# Mutating a nanobody against a sugar phosphotransferase

The target is protein-N(Pi)-phosphohistidine--sugar phosphotransferase.

Target sequence: MFGFKKKSKSVKLNAIASGQLISITAVADDVFAQKMMGDGFAVEPNDGEITAPTAGKIESVADTKHAIMMTTTDGLEIMLHLGLDTVKLKGAPFETHVKVGDTVALGDPLVTMDLEAIQAADKKTTVMTVVTNMDDVEKMDVIPNQMVTKNDAVATVTVQSK

Starting nanobody, numbered sequentially along the chain: EVQLVESGGGLVQPGGSLRLSCAASGFTSNPVLMAWYRQAPGKGRELVAGINKVGTAGYADSVKGRFTISRDNAKNTLYLQMNSLRPEDTAVYYCAAAGIPARTRLFGEHWGQGTLVTVSS

Here is the predicted structure of the unmutated complex.
Amino acid sequence: MFGFKKKSKSVKLNAIASGQLISITAVADDVFAQKMMGDGFAVEPNDGEITAPTAGKIESVADTKHAIMMTTTDGLEIMLHLGLDTVKLKGAPFETHVKVGDTVALGDPLVTMDLEAIQAADKKTTVMTVVTNMDDVEKMDVIPNQMVTKNDAVATVTVQSK
Amino acid sequence: EVQLVESGGGLVQPGGSLRLSCAASGFTSNPVLMAWYRQAPGKGRELVAGINKVGTAGYADSVKGRFTISRDNAKNTLYLQMNSLRPEDTAVYYCAAAGIPARTRLFGEHWGQGTLVTVSS
């Protein structure tokens, strides 16, 4: 085993929306803020276009369209969660552009969110990018809070050697 | 179909203990998150504690140090050990789960029917 060490792999994650990058711990939902879903980051979006944070495969899309699970070739499991309590909107504010089994590239369109409709329903539009398999993560580095675009890399995830 | 079945509620004196259980079934894989919520009379439902599939747990401030959440991934069962119970802990306790099944509400509200905990002298 120790004679053949695999090199650590790093995966860069872009913001999935343009807007204000915030720490996952600042999300107004204790489930996310206490990292119960995993570690990650969030954006308070100024635009409803949601794009892939990295290349990968779409593993599931919620029936209510508010969340997508994807995997990377490096074995990260990533949940994209669109808004807070938005499951209760039953898919109405989301137009999904992908389906289970699709392979996506960095920046590919995933969802158009109707931010005004979500806000009109008294729900927050915060979008979360969360790595759910943290046992496979050596470390995650997220840049300081700032305005970002969906073209900006905001996190680097180092995957554990096996 | 997803099912969550709570048990272990009852009447207990202040300072007493109870252990709640929740059996989960119908997920295609272990739920990413399982949680206990509670609803006291005349109040909204609030998070008590949550735990992910690797054992990372979080607690409401009002229960920290008194309640312990745990899960058994092999049995797909969630537990809440409640110690040093107070009258203000009186509520219906609900089990909730968020899973990653291919065709269900991954991050939607899967709730049990609730189990009543009454703390009174």
């Amino acid at each position: 085993m120790f004679g053949f060490k695999k090199k650590s792999k790093s995966v860069k994650l872009n913001a999935i929306a343009s807007g204000q990058l915030i720490s996952i711990t600042a999300v107004a939902d204790d489930v996310f803020a206490q990292k119960m879903m995993g570690d990650g980051f969030a954006v308070e979006p100024n635009d409803g276009e949601i794009t892939a944070p990295t290349a990968g495969k779409i593993e599931s899309v919620a029936d209510t369209k508010h969340a997508i699970m994807m995997t990377t070739t490096d074995g990260l499991e990533i949940m994209l969660h669109l808004g807070l309590d938005t499951v209760k909107l039953k898919g109405a504010p989301f137009e999904t552009h992908v389906k289970v089994g699709d392979t996506v590239a960095l920046g590919d369109p995933l969802v158009t969110m109707d931010l005004e409709a979500i806000q009109a329903a008294d729900k927050k539009t915060t979008v979360m990018t969360v790595v759910t398999n943290m046992d496979d993560v050596e470390k995650m580095d997220v840049i300081p809070n700032q305005m970002v675009t969906k073209n900006d890399a905001v996190a680097t995830v180092t995957v554990q050697s096996k | 179909e997803v099912q969550l079945v709570e048990s272990g509620g009852g009447l207990v004196q202040p300072g007493g203990s109870l252990r709640l259980s929740c059996a989960a079934s119908g997920f295609t894989s272990n739920p990413v998150l399982m949680a206990w919520y509670r609803q006291a009379p005349g109040k909204g439902r609030e998070l008590v504690a949550g735990i992910n599939k690797v054992g990372t747990a979080g607690y409401a401030d009002s229960v920290k140090g008194r309640f312990t959440i745990s899960r058994d991934n092999a049995k797909n069962t969630l537990y809440l050990q409640m110690n040093s119970l107070r009258p203000e802990d009186t509520a219906v306790y609900y089990c909730a789960a968020a899973g990653i099944p291919a065709r269900t509400r991954l991050f939607g509200e899967h709730w049990g029917q609730g189990t009543l905990v009454t703390v009174s002298s």

Every structure and outcome here reflects a computational prediction of the interface rather than a laboratory measurement.

## R105K

The binder's Arg105, in CDR3, rests against target Thr64. Would you call lysine here a gain or a loss for predicted binding?

Seemingly neither, so the starting design remains the incumbent. Lys105 keeps the positive charge but finds no steady partner, which suggests that the Thr64 contact is worth little.

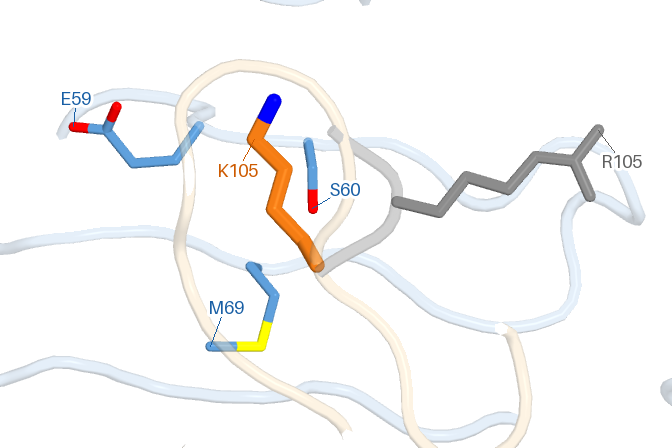
R105K near target Glu59, Ser60 and Met69, with the old binder laid onto the new pose, the old side chain gray, the new one orange and target residues blue. Only one of the repeated predictions is pictured each time, with dashes for its possible hydrogen bonds; the text counts only contacts that most of the models share.

## G50F and R105Q

The binder's Gly50, in CDR2, grazes target Met36, while its Arg105 meets target Thr64. Would phenylalanine and glutamine in their places be expected to raise or lower binding?

Lower it, most likely. The candidate cannot be placed reliably on the target. A ring may not fit where glycine sat, but the two mutations cannot be judged separately here.

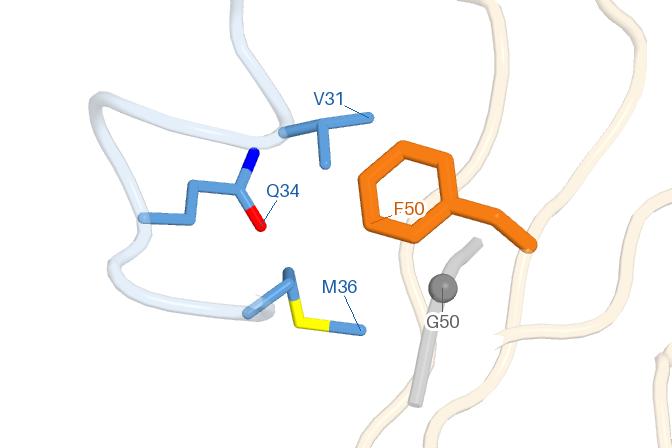
G50F with target Val31, Gln34 and Met36.

## G50T

Now the same glycine beside target Met36 changes alone, to threonine. Can we order this candidate without expecting to lose binding?

No, predicted binding drops, and the pose is uncertain. Even a modest side chain is unwelcome, perhaps because space is tight or the backbone needs glycine's freedom.

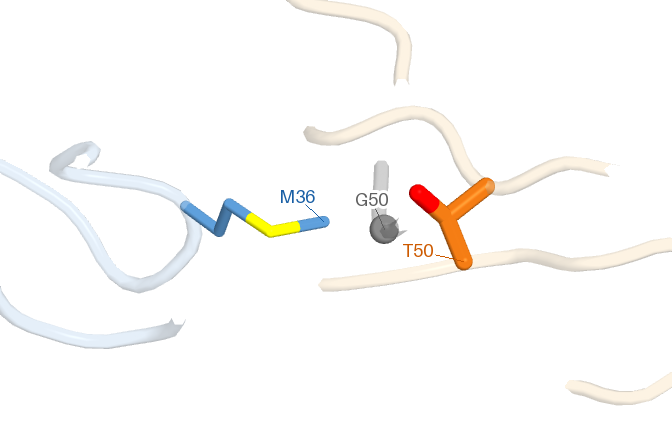
G50T beside target Met36.

## T56F

Thr56, in the binder's CDR2, only brushes target Lys35. Does phenylalanine here improve predicted binding?

No, it is a regression. A ring can lie along a lysine's hydrocarbon stem, but no dependable complex emerges, so there are no contacts to explain the loss.

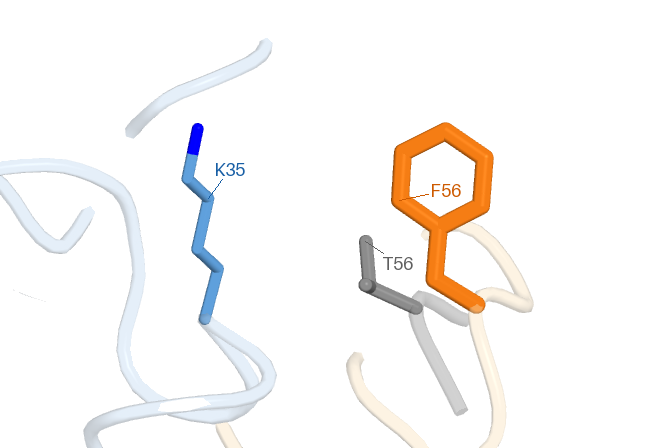
T56F beside target Lys35.

## L106W and F107H

In CDR3, the binder's Leu106 lies against target Ala62, and its Phe107 against target His81. Are tryptophan and histidine, respectively, a gain or a loss for modelled binding?

Seemingly a loss, with no settled placement. Either the added bulk at 106 or the more polar ring at 107 could disturb the loop's packing.

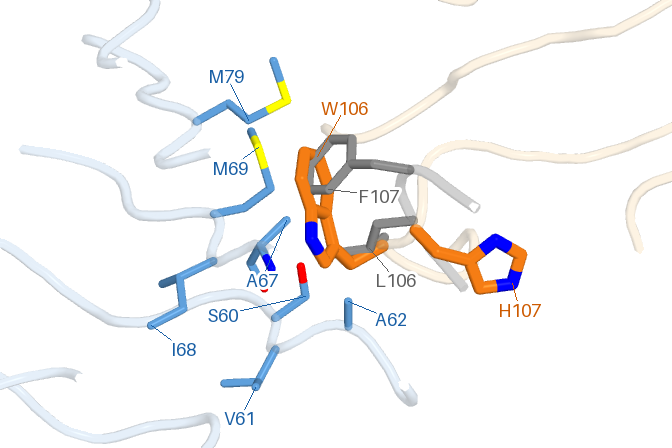
L106W and F107H with target Ser60, Ala62, Ala67, Met69 and Met79.

## Y59R

Tyr59, in the binder's CDR2, makes a backbone hydrogen bond to target Gln34. Should we expect arginine to raise or lower binding?

Neither; predicted binding is about unchanged, and the incumbent stays. Arg59 makes the same bond, plausibly because a main-chain interaction depends little on the side chain.

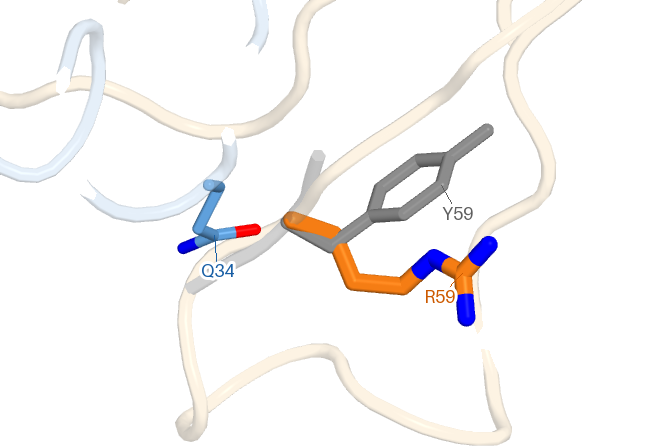
Y59R beside target Gln34.

## L33Y and N52M

The binder's Leu33, in CDR1, nestles against target Val31, Met36 and Met37. Its Asn52, in CDR2, hydrogen-bonds to the backbone of that Met36. Can we put tyrosine at 33 and methionine at 52 without worry?

No, computed binding falls, and the arrangement becomes doubtful. Methionine cannot reproduce the amide's hydrogen bond, and tyrosine brings a hydroxyl to a greasy patch. Either could be responsible.

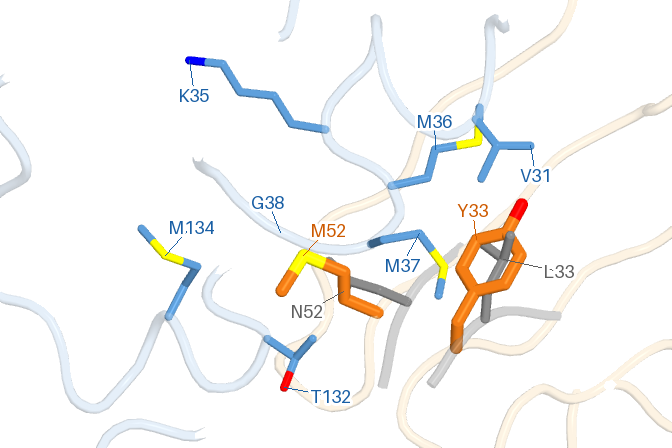
L33Y and N52M with target Val31, Lys35, Met36 and Met37.

## L33D

Aspartate now replaces the binder's Leu33, which contacts target Val31, Met36 and Met37. Is this an improvement in predicted binding?

No, a step backward, without a trustworthy pose. Burying a charge against valine and methionine probably costs it its water while offering no partner in return.

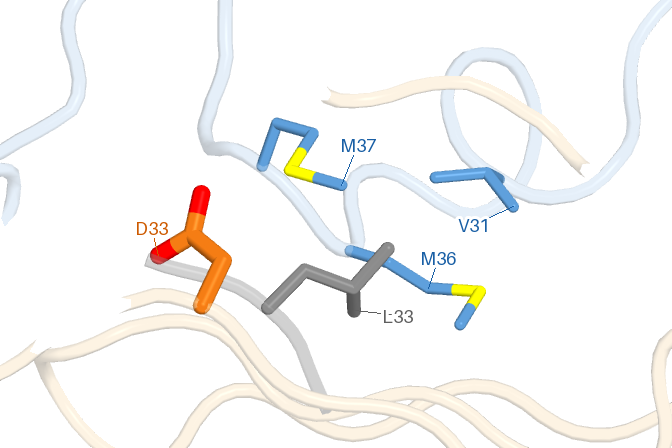
L33D with target Val31, Met36 and Met37.

## L33F and R105Q

The binder's Leu33, on that same hydrophobic patch, becomes phenylalanine, and its Arg105, against target Thr64, becomes glutamine. In your view, is this a gain or a loss?

A predicted gain, and both mutations enter the new incumbent. Phe33 keeps target Val31, Met36 and Met37, while Gln105 touches target Thr64 and Val87. Flexible methionines often pack well around an aromatic ring, which makes Phe33 a plausible contributor, although this candidate isolates neither mutation.

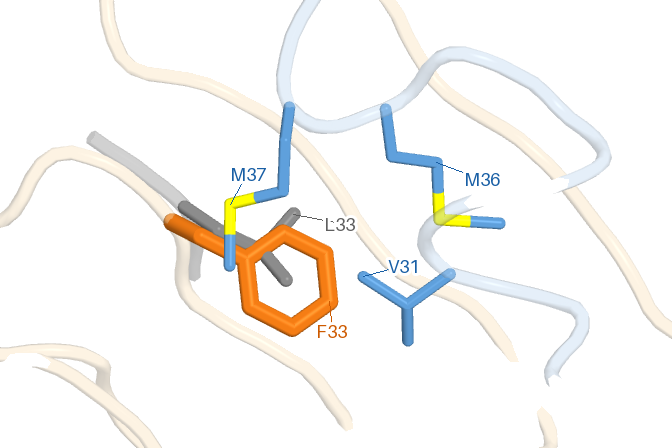
L33F with target Val31, Met36 and Met37.

## G58R

Gly58, in the binder's CDR2, makes glancing contact with target Gln34 and Met36. Relative to the incumbent, would arginine be expected to raise or lower binding?

Lower it, most likely. The prediction finds no convincing fit, possibly because a long, charged side chain has too little room here.

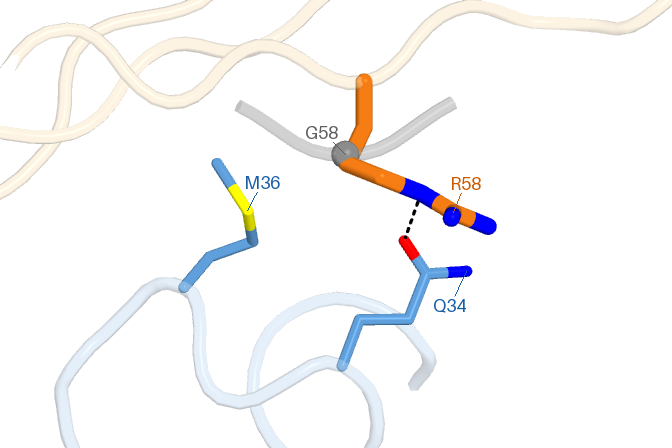
G58R with target Gln34 and Met36.

## L106F

In the incumbent, Leu106 of CDR3 sits against target Ala67 and Met69. Can we substitute phenylalanine without sacrificing predicted binding?

Yes, it should hold steady, though the mutation is not carried forward. The pose shifts: Phe106 meets target Asp63, and the binder's Ile100 picks up target Ser60. One set of contacts appears to be traded for another of similar value.

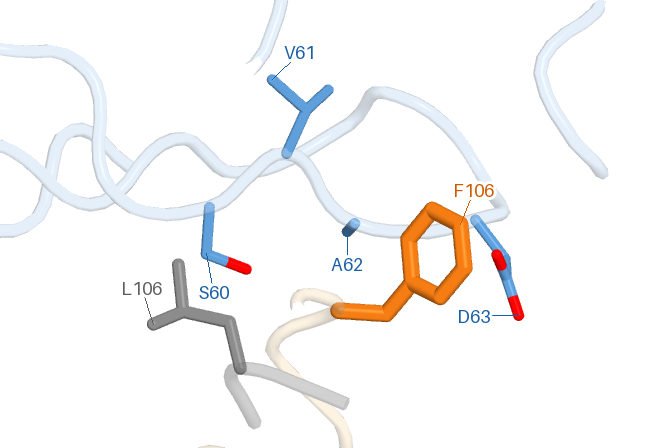
L106F with target Ser60, Val61, Ala62 and Asp63, the old binder laid onto the new pose.

## L106K

The same binder leucine, against target Ala67 and Met69, now becomes lysine. Does this candidate improve modelled binding?

Yes, by a large margin, and it becomes the incumbent. The pose shifts, and Lys106 lies against target Asp63 and forms a salt bridge with it. Elsewhere, the binder's framework Leu47 and CDR2 Asn52 gain packing against target Met36, and Asn52 hydrogen-bonds to the backbone of target Lys35.

Phenylalanine also reaches Asp63, without benefit. The likely difference is the complementary charge, together with the better seating of CDR2 that accompanies it.

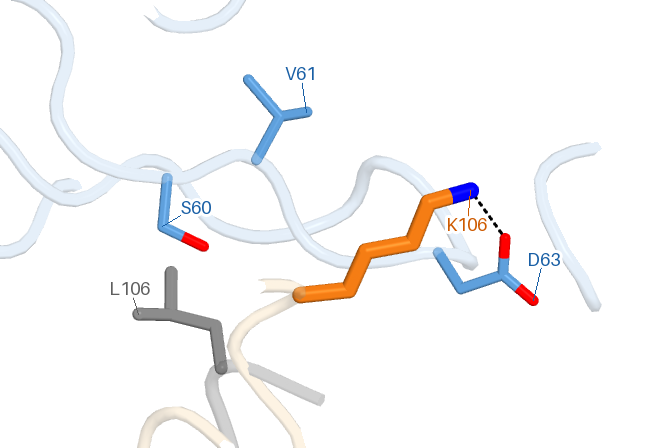
L106K with target Ser60, Val61 and Asp63, the old binder laid onto the new pose.

## N52Q and T56L

The binder's Asn52 now bonds to the backbone of target Lys35 and touches target Met36 and Met37. Its Thr56 skims target Gln34, Lys35 and Met36. Are glutamine at 52 and leucine at 56 a gain or a loss?

A large predicted loss. Leu56 rests on Lys35, but Gln52 retains only the Met36 contact, and the binder's Lys53 loses its packing against target Asn133. The longer amide may overshoot its backbone partner, though leucine could share the blame.

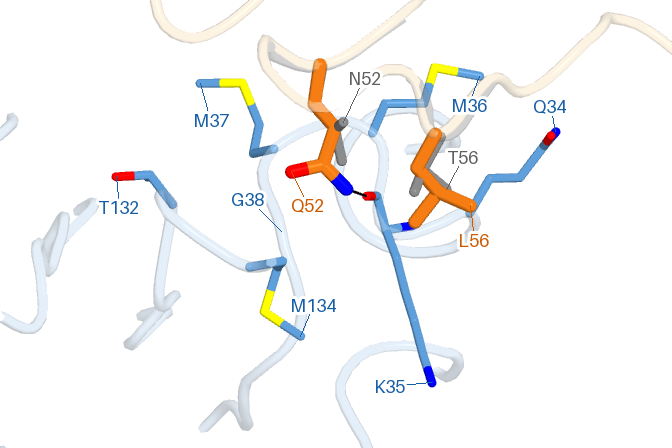
N52Q and T56L with target Gln34, Lys35, Met36 and Met37.

## G50E

The binder's Gly50 still only just reaches target Met36. Would you expect glutamate to raise or lower binding?

Lower it sharply, according to the prediction, which yields no credible pose. Aromatic, small polar and acidic replacements have all appeared in losing candidates, so the simplest inference is that this position lacks room for them.

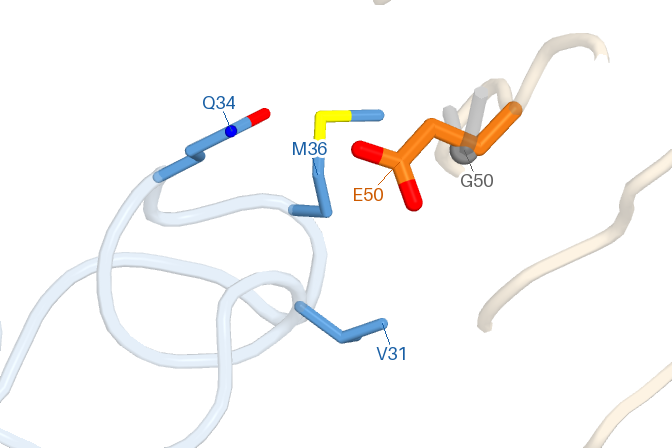
G50E with target Val31, Gln34 and Met36.

## F33V and K53D

The binder's Phe33 covers target Val31, Met36 and Met37. Its Lys53, in CDR2, forms a salt bridge with target Glu77 and lies along target Thr132 and Asn133. Can we safely order valine at 33 with aspartate at 53?

No, predicted binding drops steeply, and the binder's position is unresolved. Valine probably underfills the hydrophobic patch, while aspartate would face Glu77 with a like charge. Their shares of the loss are unknown.

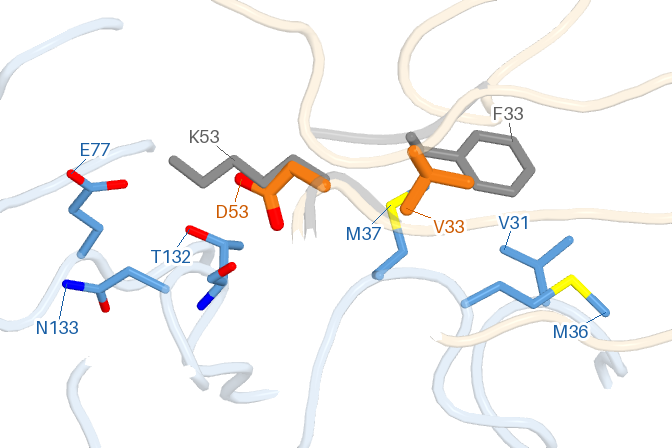
F33V and K53D laid onto the earlier design's pose, with target Val31, Met36, Met37, Glu77, Thr132 and Asn133.

## Q105R

Gln105, in the binder's CDR3, now makes a backbone hydrogen bond to target Ser60. Does restoring the original arginine improve predicted binding?

Yes, and this candidate becomes the incumbent. Arg105 makes the same backbone bond, so the contacts do not explain the gain. Attraction to nearby target Glu59 is possible, although no salt bridge appears. Glutamine is evidently unnecessary in this setting, despite arriving in a winning pair.

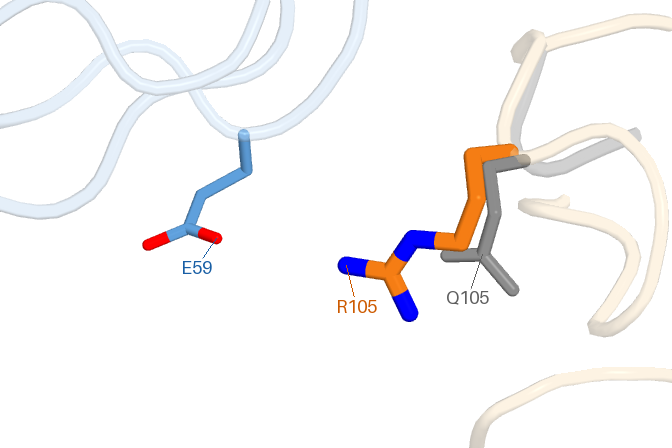
Q105R near target Glu59.

## K53S

The binder's Lys53, paired with target Glu77 and touching target Thr132 and Asn133, changes alone to serine. Is that a gain or a loss for computed binding?

Seemingly a heavy loss. Ser53 scarcely reaches Thr132, and the salt bridge is gone. The binder's Val54 gains target Met134, but its Asn52 loses a backbone-to-backbone hydrogen bond with target Met36, and its Phe107 leaves target Ala62. Lysine's reach and charge appear to steady the wider interface.

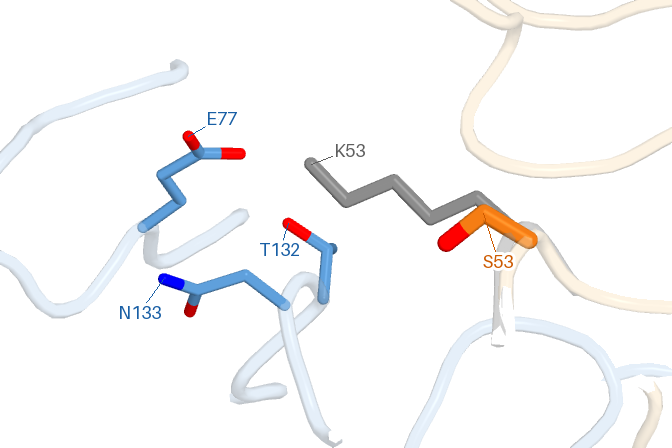
K53S with target Glu77, Thr132 and Asn133.

## V54E and G58A

In CDR2, the binder's Val54 leans on target Asp135, and its Gly58 lightly touches target Gln34 and Met36. Would glutamate at 54 and alanine at 58 be expected to raise or lower binding?

Most likely lower it, and by a lot. Glu54 contacts target Asn133, Met134 and Asp135 and hydrogen-bonds to the Met134 backbone, while Ala58 presses against Gln34 and Met36. The binder's Arg105 even gains a salt bridge with target Glu59.

However, Glu54 puts its negative charge close to that of Asp135. The binder's Leu47 also loses target Met36, and its Asn52 loses both the backbone bond to Met36 and its packing against target Met37. Repulsion, crowding at 58, or both may outweigh the new contacts.

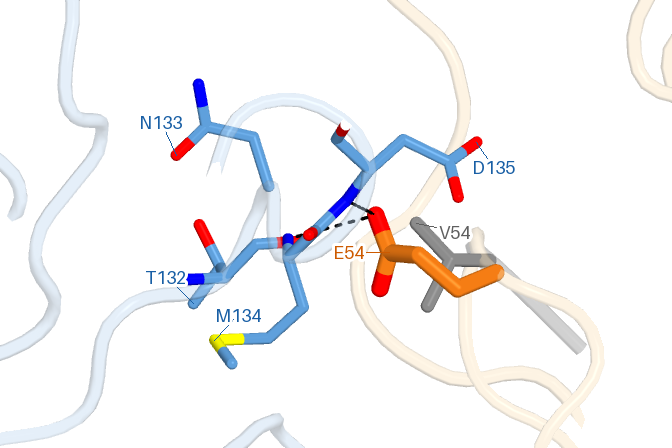
V54E with target Thr132, Asn133, Met134 and Asp135.

## What does this target want from a binder?

The best design overall is the incumbent left by Q105R. It differs from the start only by L33F and L106K, and is predicted to bind far better, with a confidently modelled interface.

Final sequence: EVQLVESGGGLVQPGGSLRLSCAASGFTSNPVFMAWYRQAPGKGRELVAGINKVGTAGYADSVKGRFTISRDNAKNTLYLQMNSLRPEDTAVYYCAAAGIPARTRKFGEHWGQGTLVTVSS

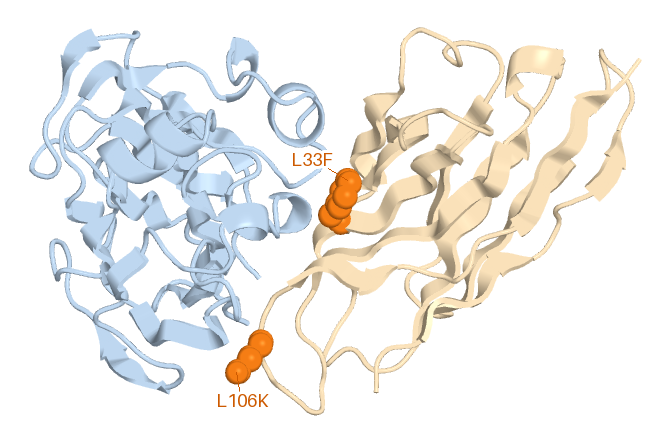
The whole final complex, with the target pale blue, the binder pale orange and the side chains that differ from the start as orange spheres.

The predictions favor a sizeable hydrophobic side chain at binder position 33, phenylalanine in the best design, over target Val31, Met36 and Met37. The binder's Val32 and Leu47 add packing on those methionines, and its short Asn52 hydrogen-bonds to the adjoining target backbone. In CDR3, Ile100 and Phe107 share target Met69, with Phe107 also covering target Ala62, Ala67 and Met79.

They also favor long, positive side chains facing the target's acids: binder Lys53 for Glu77 and binder Lys106 for Asp63. With Lys106 present, arginine is preferred to glutamine at 105, whose backbone joins that of Phe107 in bonding to target Ser60. Binder position 59 works through its backbone and accepts tyrosine or arginine.

The predictions disfavor replacing the binder's Gly50 or Gly58, shortening Lys53, putting aspartate at 33, or adding hydrophobic bulk at 56. Paired mutations suggest, less firmly, avoiding a longer residue at 52 or an acid at 54. Extra contacts appear to be a poor trade when they bring like charges together or loosen the fit around target Met36.